# Side-chain variants of a minibinder against a GntR family regulator

The target was a GntR family transcriptional regulator from Bacillota.

Target sequence: MELDLAKPIYQQIIDEVKRSVARGDLKPGDKLPSHRELAQKAGVNPNTVQRAYREMEQAELVETLRGQGTFIKDNPRLLREIRTGMAHQALAAFIKEMRSLGFRDEEIRELVEDGLKGTGESVLHEIQETEVSTNEHPGNERETTPRQDGEPL

Starting minibinder: NPYASIPREEIESVWRRVLDAAGRRTGDPALADEAYRELVRAYDRLGDPEEAIRAIRGKYPPEIQAALPAAAEELFGRFLLRILRARR

In silico complex, binder last:
């Protein structure tokens, strides 16, 4: 693994499970690999994976059912907290970047308001934005779908 | 080797994206492109993306070099997701 990773591996495991649940890639009741299986496949120290699983159990993100394995727990309050926490992190990063580009709070609010309208009326927003700036994008309707880079074969 | 289940095309795509962003941030897209190409050549030679990253460590300015740990973290996350979803 990369020697200069910013986060410990056990934290990366926890964060990826949290992100997967928030995105809906993992759902309550879904079974996780055993800590031994994950350690073998990831090439990670078994104690590191065990720590991640223990911390997720303590946080009630997962539960272990004897003889059946470890599962994503149906914990709606926690899932809401995770989703909200991720939203706050994204928002903080967005605001920080906008301020570094010189935007004032009022301008940031306008960007967010326009962006929210743009999701539902992208053609109209695109025309308005182009008209204010340059008038050069009447047909820029490029689809920006989240790409899955992990295509099988 | 945690990257064994990630297609090479996906690894190279992540590298391309993070280095292109670094090139834009530094105003030196040509140097970032050279870093990408050297990384791909190292990967061809070594067969291991971690060894490829290690092979170019220290050859590029800090702003470009810093993109490589971020790429490694993103690739590890993608790898973990595949394992987590495959759980079968």
């Amino acid at each position: 693994m990369e020697l200069d990773l910013a986060k410990p591996i056990y934290q990366q495991i926890i964060d990826e499970v949290k992100r997967s649940v928030a995105r809906g890639d993992l759902k309550p009741g879904d079974k996780l690999p055993s800590h031994r299986e994950l350690a073998q496949k990831a090439g990670v120290n078994p104690n590191t994976v065990q720590r991640a699983y223990r911390e997720m159990e303590q946080a009630e993100l997962v539960e272990t059912l004897r003889g059946q394995g470890t599962f994503i727990k149906d914990n709606p309050r926690l899932l809401r907290e995770i989703r909200t926490g991720m939203a706050h992190q994204a928002l903080a990063a967005f605001i920080k970047e906008m301020r570094s580009l010189g935007f004032r709070d009022e301008e940031i609010r306008e960007l967010v308001e326009d962006g929210l309208k743009g999701t539902g009326e992208s053609v109209l927003h695109e025309i308005q934005e182009t008209e204010v700036s340059t008038n050069e994008h009447p047909g820029n309707e490029r689809e920006t779908t989240p790409r899955q880079d992990g295509e099988p074969l | 080797n945690p990257y064994a289940s990630i297609p090479r095309e996906e690894i190279e795509s992540v590298w391309r994206r993070v280095l292109d962003a670094a090139g834009r941030r530094t105003g030196d897209p040509a140097l970032a492109d050279e870093a990408y190409r050297e990384l791909v050549r190292a990967y061809d030679r070594l067969g291991d993306p971690e060894e490829a990253i290690r092979a170019i460590r220290g050859k590029y300015p800090p702003e470009i070099q810093a993109a490589l740990p971020a790429a490694a973290e993103e690739l590890f996350g993608r790898f973990l997701l595949r394992i987590l979803r495959a759980r079968r």

Every structure and binding outcome here is a prediction drawn from a modeled interface, not a measurement.

## Round 1: L80Y

Binder L80, in the fourth helix, had no assignable contacts because the starting design could not be placed reliably on the target. With tyrosine there, predicted affinity fell, and the start remained the reference, the design against which new swaps were judged. The variant's placement was also uncertain, leaving no structural explanation.

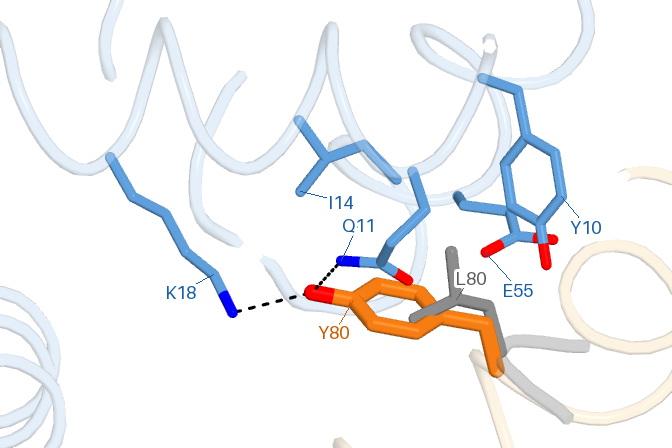
L80Y near target Y10, I14 and K18, with the old binder overlaid on the new pose, the old side chain gray, the new one orange and target residues blue. Dashes in these pictures mark polar contacts in a single prediction; a bond that most other predictions lack is treated as absent in the text.

## Round 2: L84V

L84V shortened another leucine of the same binder helix, its partners likewise unknown. The calculation disfavored the swap. No dependable pose emerged, although valine's shorter reach and lower helix propensity were plausible costs.

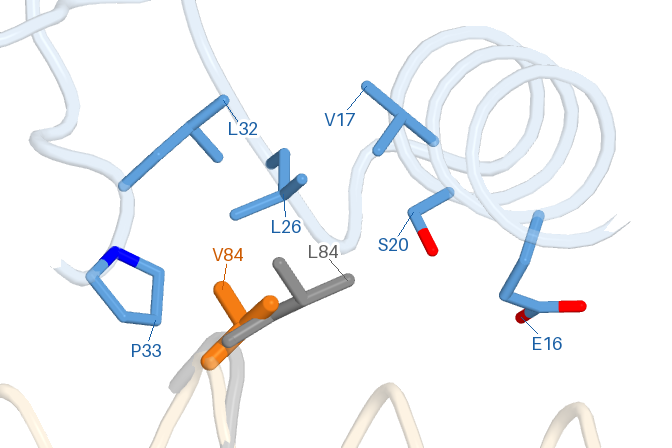
L84V beside target E16, V17, L26 and P33.

## Round 3: F76E

Binder F76, also in the fourth helix and without defined contacts, became glutamate. Predicted binding was reduced. The complex remained uncertain, so a cost for trading a nonpolar ring for a charge could only be conjectured.

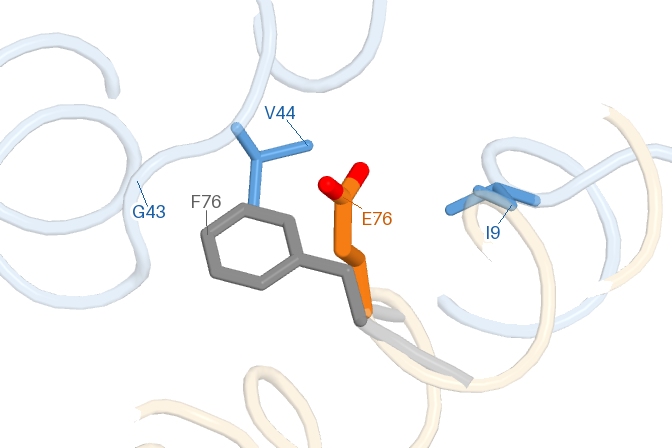
F76E near target I9, G43 and V44, with the old binder overlaid on the new pose.

## Round 4: L81H

L81H put a polar ring in the fourth helix, replacing a leucine whose partners were unresolved. Predicted affinity rose, and the variant became the reference. The binder now took a credible pose, with H81 hydrogen bonding to target E16 and R23 and resting against D25. This charged patch probably suited histidine, which can donate and accept hydrogen bonds, better than a hydrocarbon.

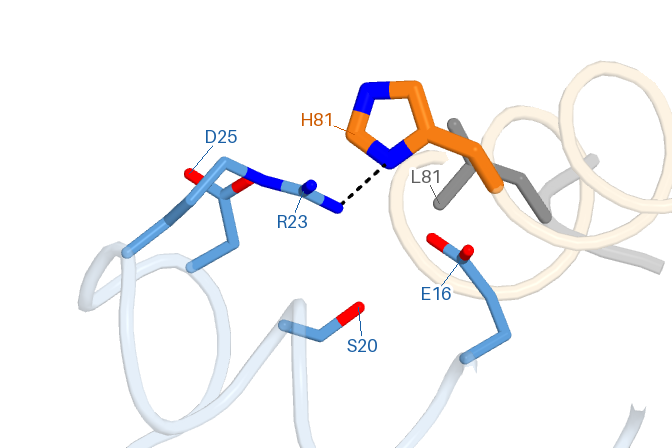
L81H among target E16, S20, R23 and D25.

## Round 5: F76D/R85P

Before F76D/R85P, binder F76 lay against target I9, Q12 and V44, while binder R85 grazed target D25. The variant was expected to be a far weaker binder. It had no reliable pose. A carboxylate on a largely nonpolar patch or a proline within the helix could each have been responsible.

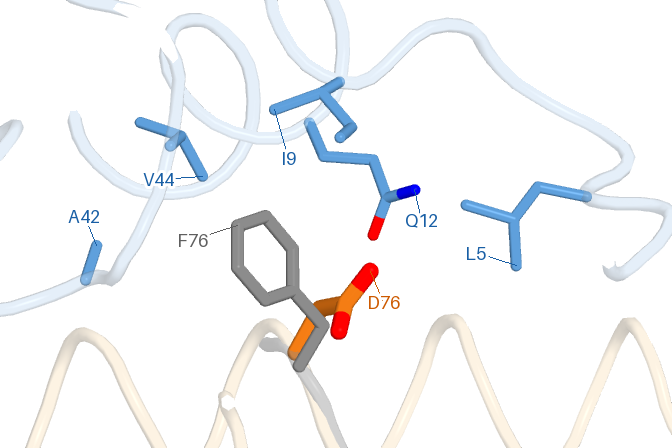
F76D overlaid on the reference pose, near target I9, Q12, A42 and V44.

## Round 6: P2Y/H81K

P2Y/H81K changed a loop proline that brushed target A42 and the histidine bonded to target E16 and R23. Predicted binding was essentially unchanged, and the reference stood. Binder Y2 met target L3 and A42, while K81 lost the hydrogen bonds and lay against the similarly charged target R23. A gain may have offset a loss, or those bonds may have mattered little.

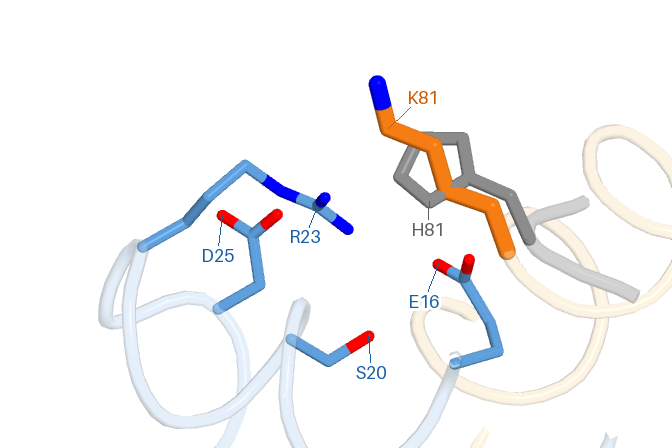
H81K among target E16, S20, R23 and D25.

## Round 7: F79L/R85L

F79L/R85L placed two leucines in the fourth helix, where F79 had leaned on target K41 and A42 and R85 had only skimmed target D25. Predicted affinity increased sharply, and both swaps were carried forward. L79 kept the contact with target A42, L85 settled against target D25, and binder P2 drew closer to target A42. The smaller side chains may have let the helix seat better, but neither swap was tested alone.

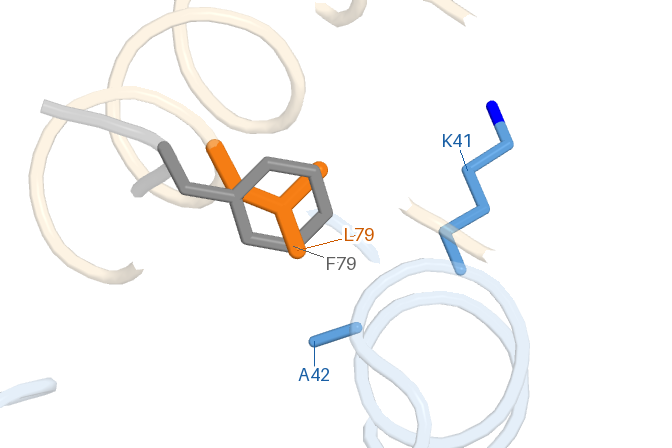
F79L beside target K41 and A42.

## Round 8: L85I

Binder L85, which rested on target D25, became its isomer isoleucine. Predicted affinity held level, so leucine stayed. I85 made only glancing contact with target D25 and L26, and binder H81 traded its hydrogen bond to target E16 for one to D25. The exact branching at position 85 seemed unimportant.

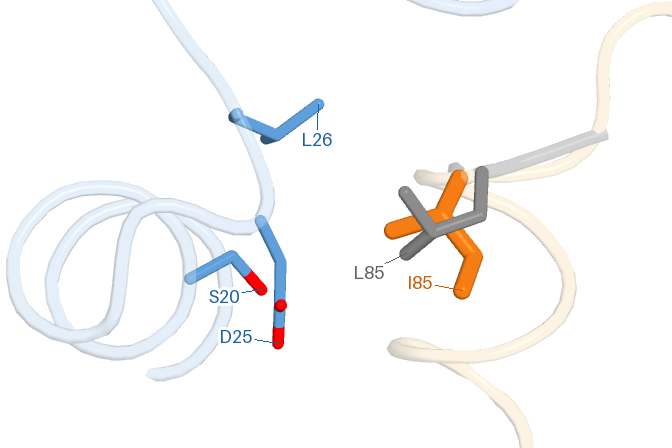
L85I near target S20, D25 and L26.

## Round 9: L84F/R87S

L84F/R87S altered the end of the fourth helix. L84 had touched target E16, V17 and P33; R87 had lain along target L32 and P33, forming a salt bridge with E37 but sitting near the positive K31. The calculation favored the pair, which became the reference.

In a shifted pose, F84 also reached target L26, L32 and L38, while S87 kept only target P33. Binder H81 bonded to target D25 instead of E16, and binder R88 gained a backbone hydrogen bond with target K31. Fuller hydrophobic packing or relief of charge repulsion could have explained the gain.

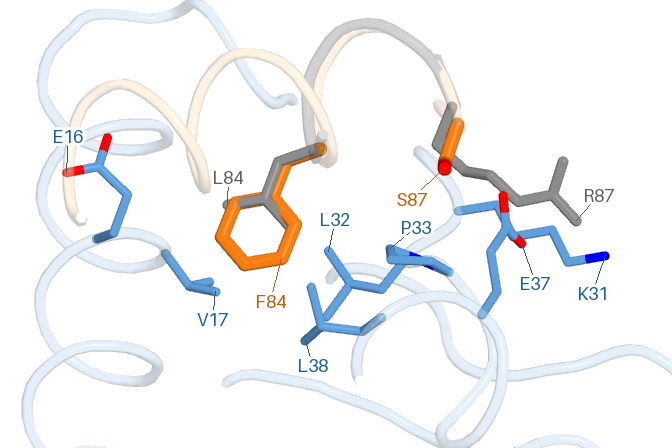
L84F/R87S among target V17, K31, L32, P33, E37 and L38.

## Round 10: P69I

Binder P69, early in the fourth helix, touched target A6. With isoleucine in its place, predicted binding was improved, and the swap was kept. I69 contacted both L3 and A6 of the target, although the backbone bond between binder R88 and target K31 disappeared. The larger side chain probably covered the target's N-terminal loop better, and removing proline may also have steadied the helix.

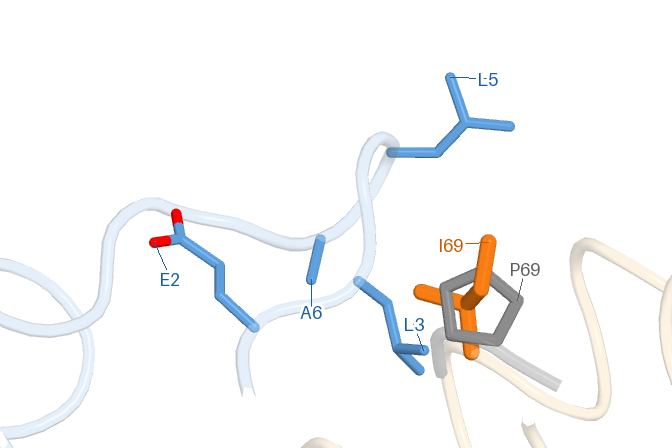
P69I beside target E2, L3, L5 and A6.

## Round 11: S87A

S87A removed the hydroxyl from a binder residue adjoining target P33. The calculation showed no clear preference, and serine was retained. Despite a shift in pose, alanine made the same contact, suggesting that the hydroxyl contributed little.

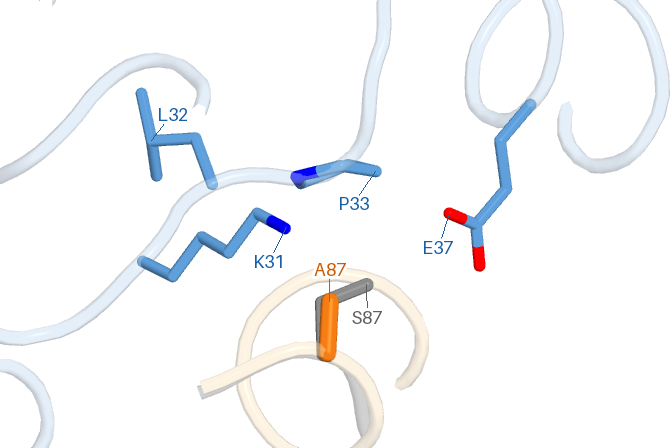
S87A near target K31, L32, P33 and E37.

## Round 12: F84R/S87R

F84R/S87R replaced the ring nestled among target E16, V17, L26, L32, P33 and L38, along with the serine beside target P33. Predicted affinity fell steeply. The binder could no longer be placed with confidence. Because earlier references had accommodated R87, the likelier cause was the charge of R84 facing a mostly hydrophobic pocket.

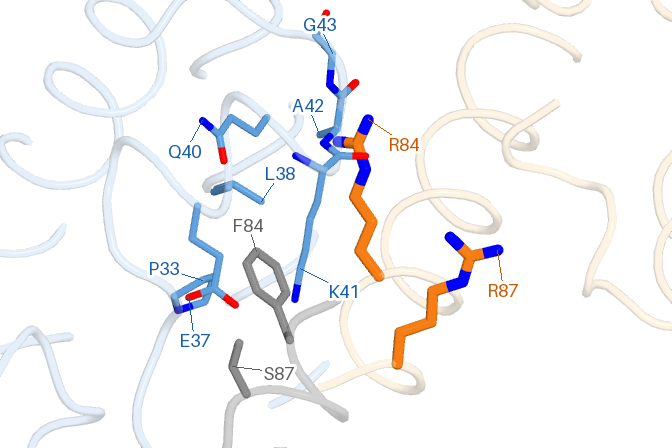
F84R/S87R overlaid on the reference pose, near target P33, E37, L38 and K41.

## Round 13: P7S/F84L

P7S/F84L changed a binder loop proline with no persistent target contact and returned the pocket phenylalanine to leucine. Predicted binding was about the same, leaving the reference in place. Binder S7 found no lasting partner, L84 kept target E16, V17, L26 and P33 but not L32 or L38, and binder E73 lost target Q12. Leucine thus appeared adequate, hinting that R87S had contributed to the gain in round 9.

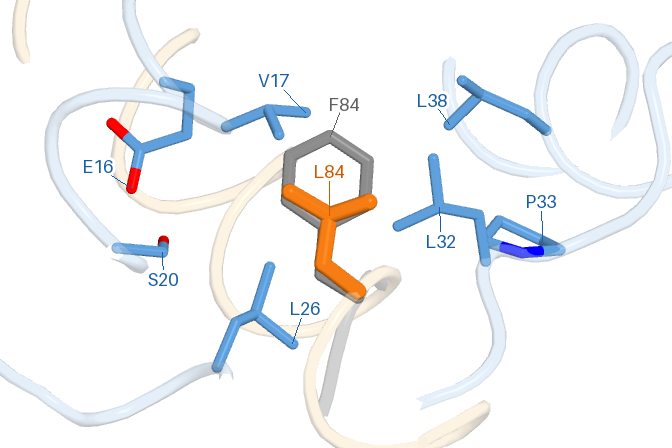
F84L among target V17, L26, L32, P33 and L38.

## Round 14: H81R/F84E

H81R/F84E introduced two charges, replacing the histidine bonded to target R23 and D25 and the ring in the pocket around target V17 and L26. The calculation strongly disfavored the pair. No trustworthy pose remained. Glutamate would be costly to bury, especially near target E16, and arginine might repel target R23, but their effects could not be separated.

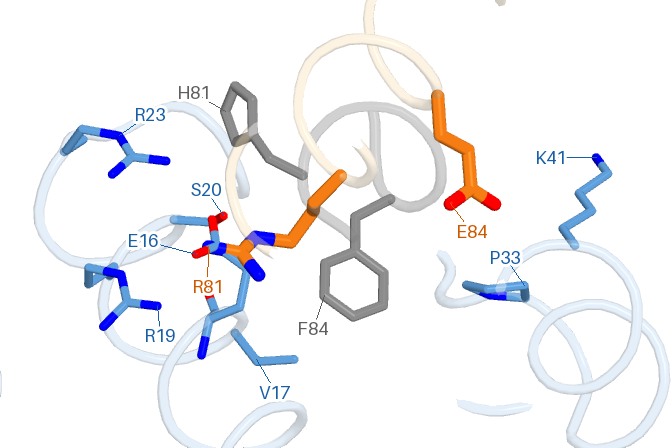
H81R/F84E overlaid on the reference pose, near target E16, V17, R23 and P33.

## Round 15: P2A/F76M

Before P2A/F76M, binder P2 touched target A42, and binder F76 covered target I9, Q12, A42 and V44. Predicted affinity scarcely moved, and neither swap was adopted. In a shifted pose, A2 kept its contact, M76 only brushed target Q12, A42 and V44, and binder I69 lost target L3. Binder R88 regained its backbone bond to target K31, which may have offset the looser packing.

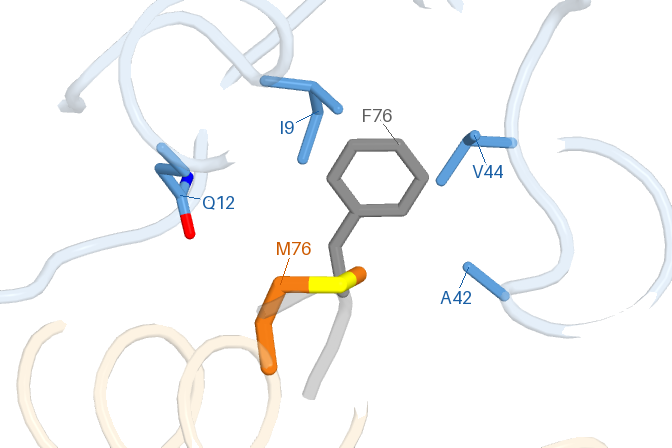
F76M beside target I9, Q12, A42 and V44.

## Round 16: E50D/R88Q

E50D/R88Q altered a third-helix glutamate that grazed target M1 and the terminal arginine, which bonded to the backbone of target D25 and lay against L26 and D30. Predicted binding was effectively unchanged, so the reference was kept. The pose shifted, with D50 still skimming target M1 and Q88 keeping the packing while bonding to the backbone of target K31. The binder's terminus seemed free to exchange one polar partner for another.

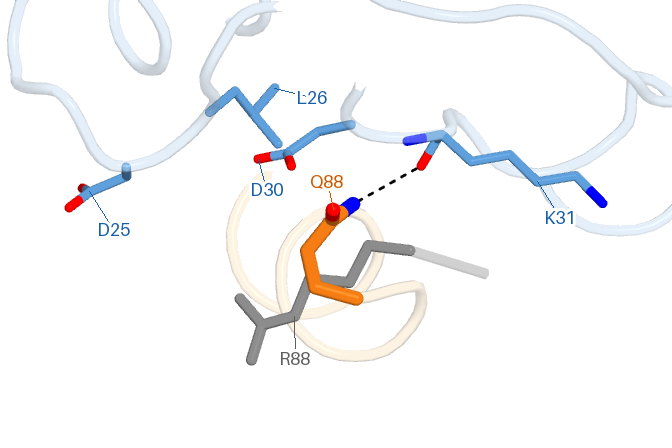
R88Q near target D25, L26, D30 and K31.

## Round 17: L80P/L85V

L80P/L85V replaced two binder leucines, the first seated on target I13 and E16, the second on target D25. Predicted affinity decreased greatly. The model gave no dependable placement. Since position 85 had tolerated the similarly branched isoleucine, suspicion fell mainly on proline, which cannot donate the backbone hydrogen bond needed in mid-helix.

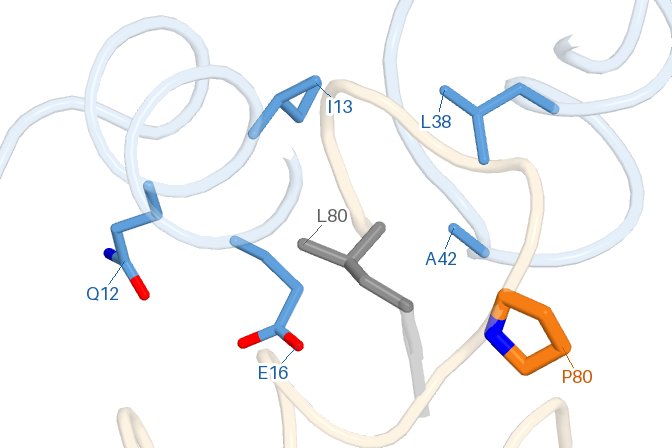
L80P overlaid on the reference pose, near target Q12, I13, E16 and L38.

## The final design and the target's preferences

The best design of the series was the reference from round 10, carrying P69I/F79L/L81H/L84F/R85L/R87S. It had a confidently modeled interface and was expected to be a far stronger binder than the start.

Final sequence: NPYASIPREEIESVWRRVLDAAGRRTGDPALADEAYRELVRAYDRLGDPEEAIRAIRGKYPPEIQAALIAAAEELFGRLLHRIFLASR

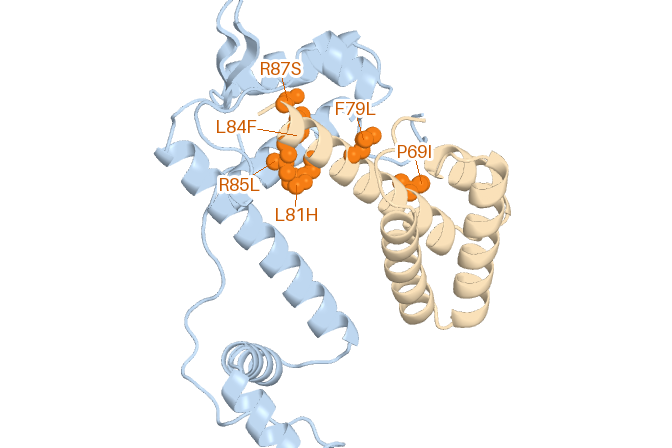
The final complex, with the target pale blue, the binder pale orange and side chains differing from the start as orange spheres.

The predictions favored a largely nonpolar face on the binder's fourth helix. Binder I69 covered target L3 and A6, binder F76 the patch around target I9 and V44, binder L80 target I13, and binder I83 target L38, K41 and A42. At position 84, phenylalanine or leucine suited the pocket around target V17, L26 and P33. Leucines at 79 and 85 were favored as a pair.

Beside that face, the calculation preferred histidine to leucine at binder position 81, opposite target E16, R23 and D25. A small, neutral residue served at 87, while positions 2, 7, 50 and 88 appeared tolerant of the swaps tried.

The predictions argued against tyrosine at binder position 80, valine at 84 and an acidic residue at 76. Variants with a charge at 84 or a proline at 80 or 85 were strongly disfavored, although each also carried a second swap.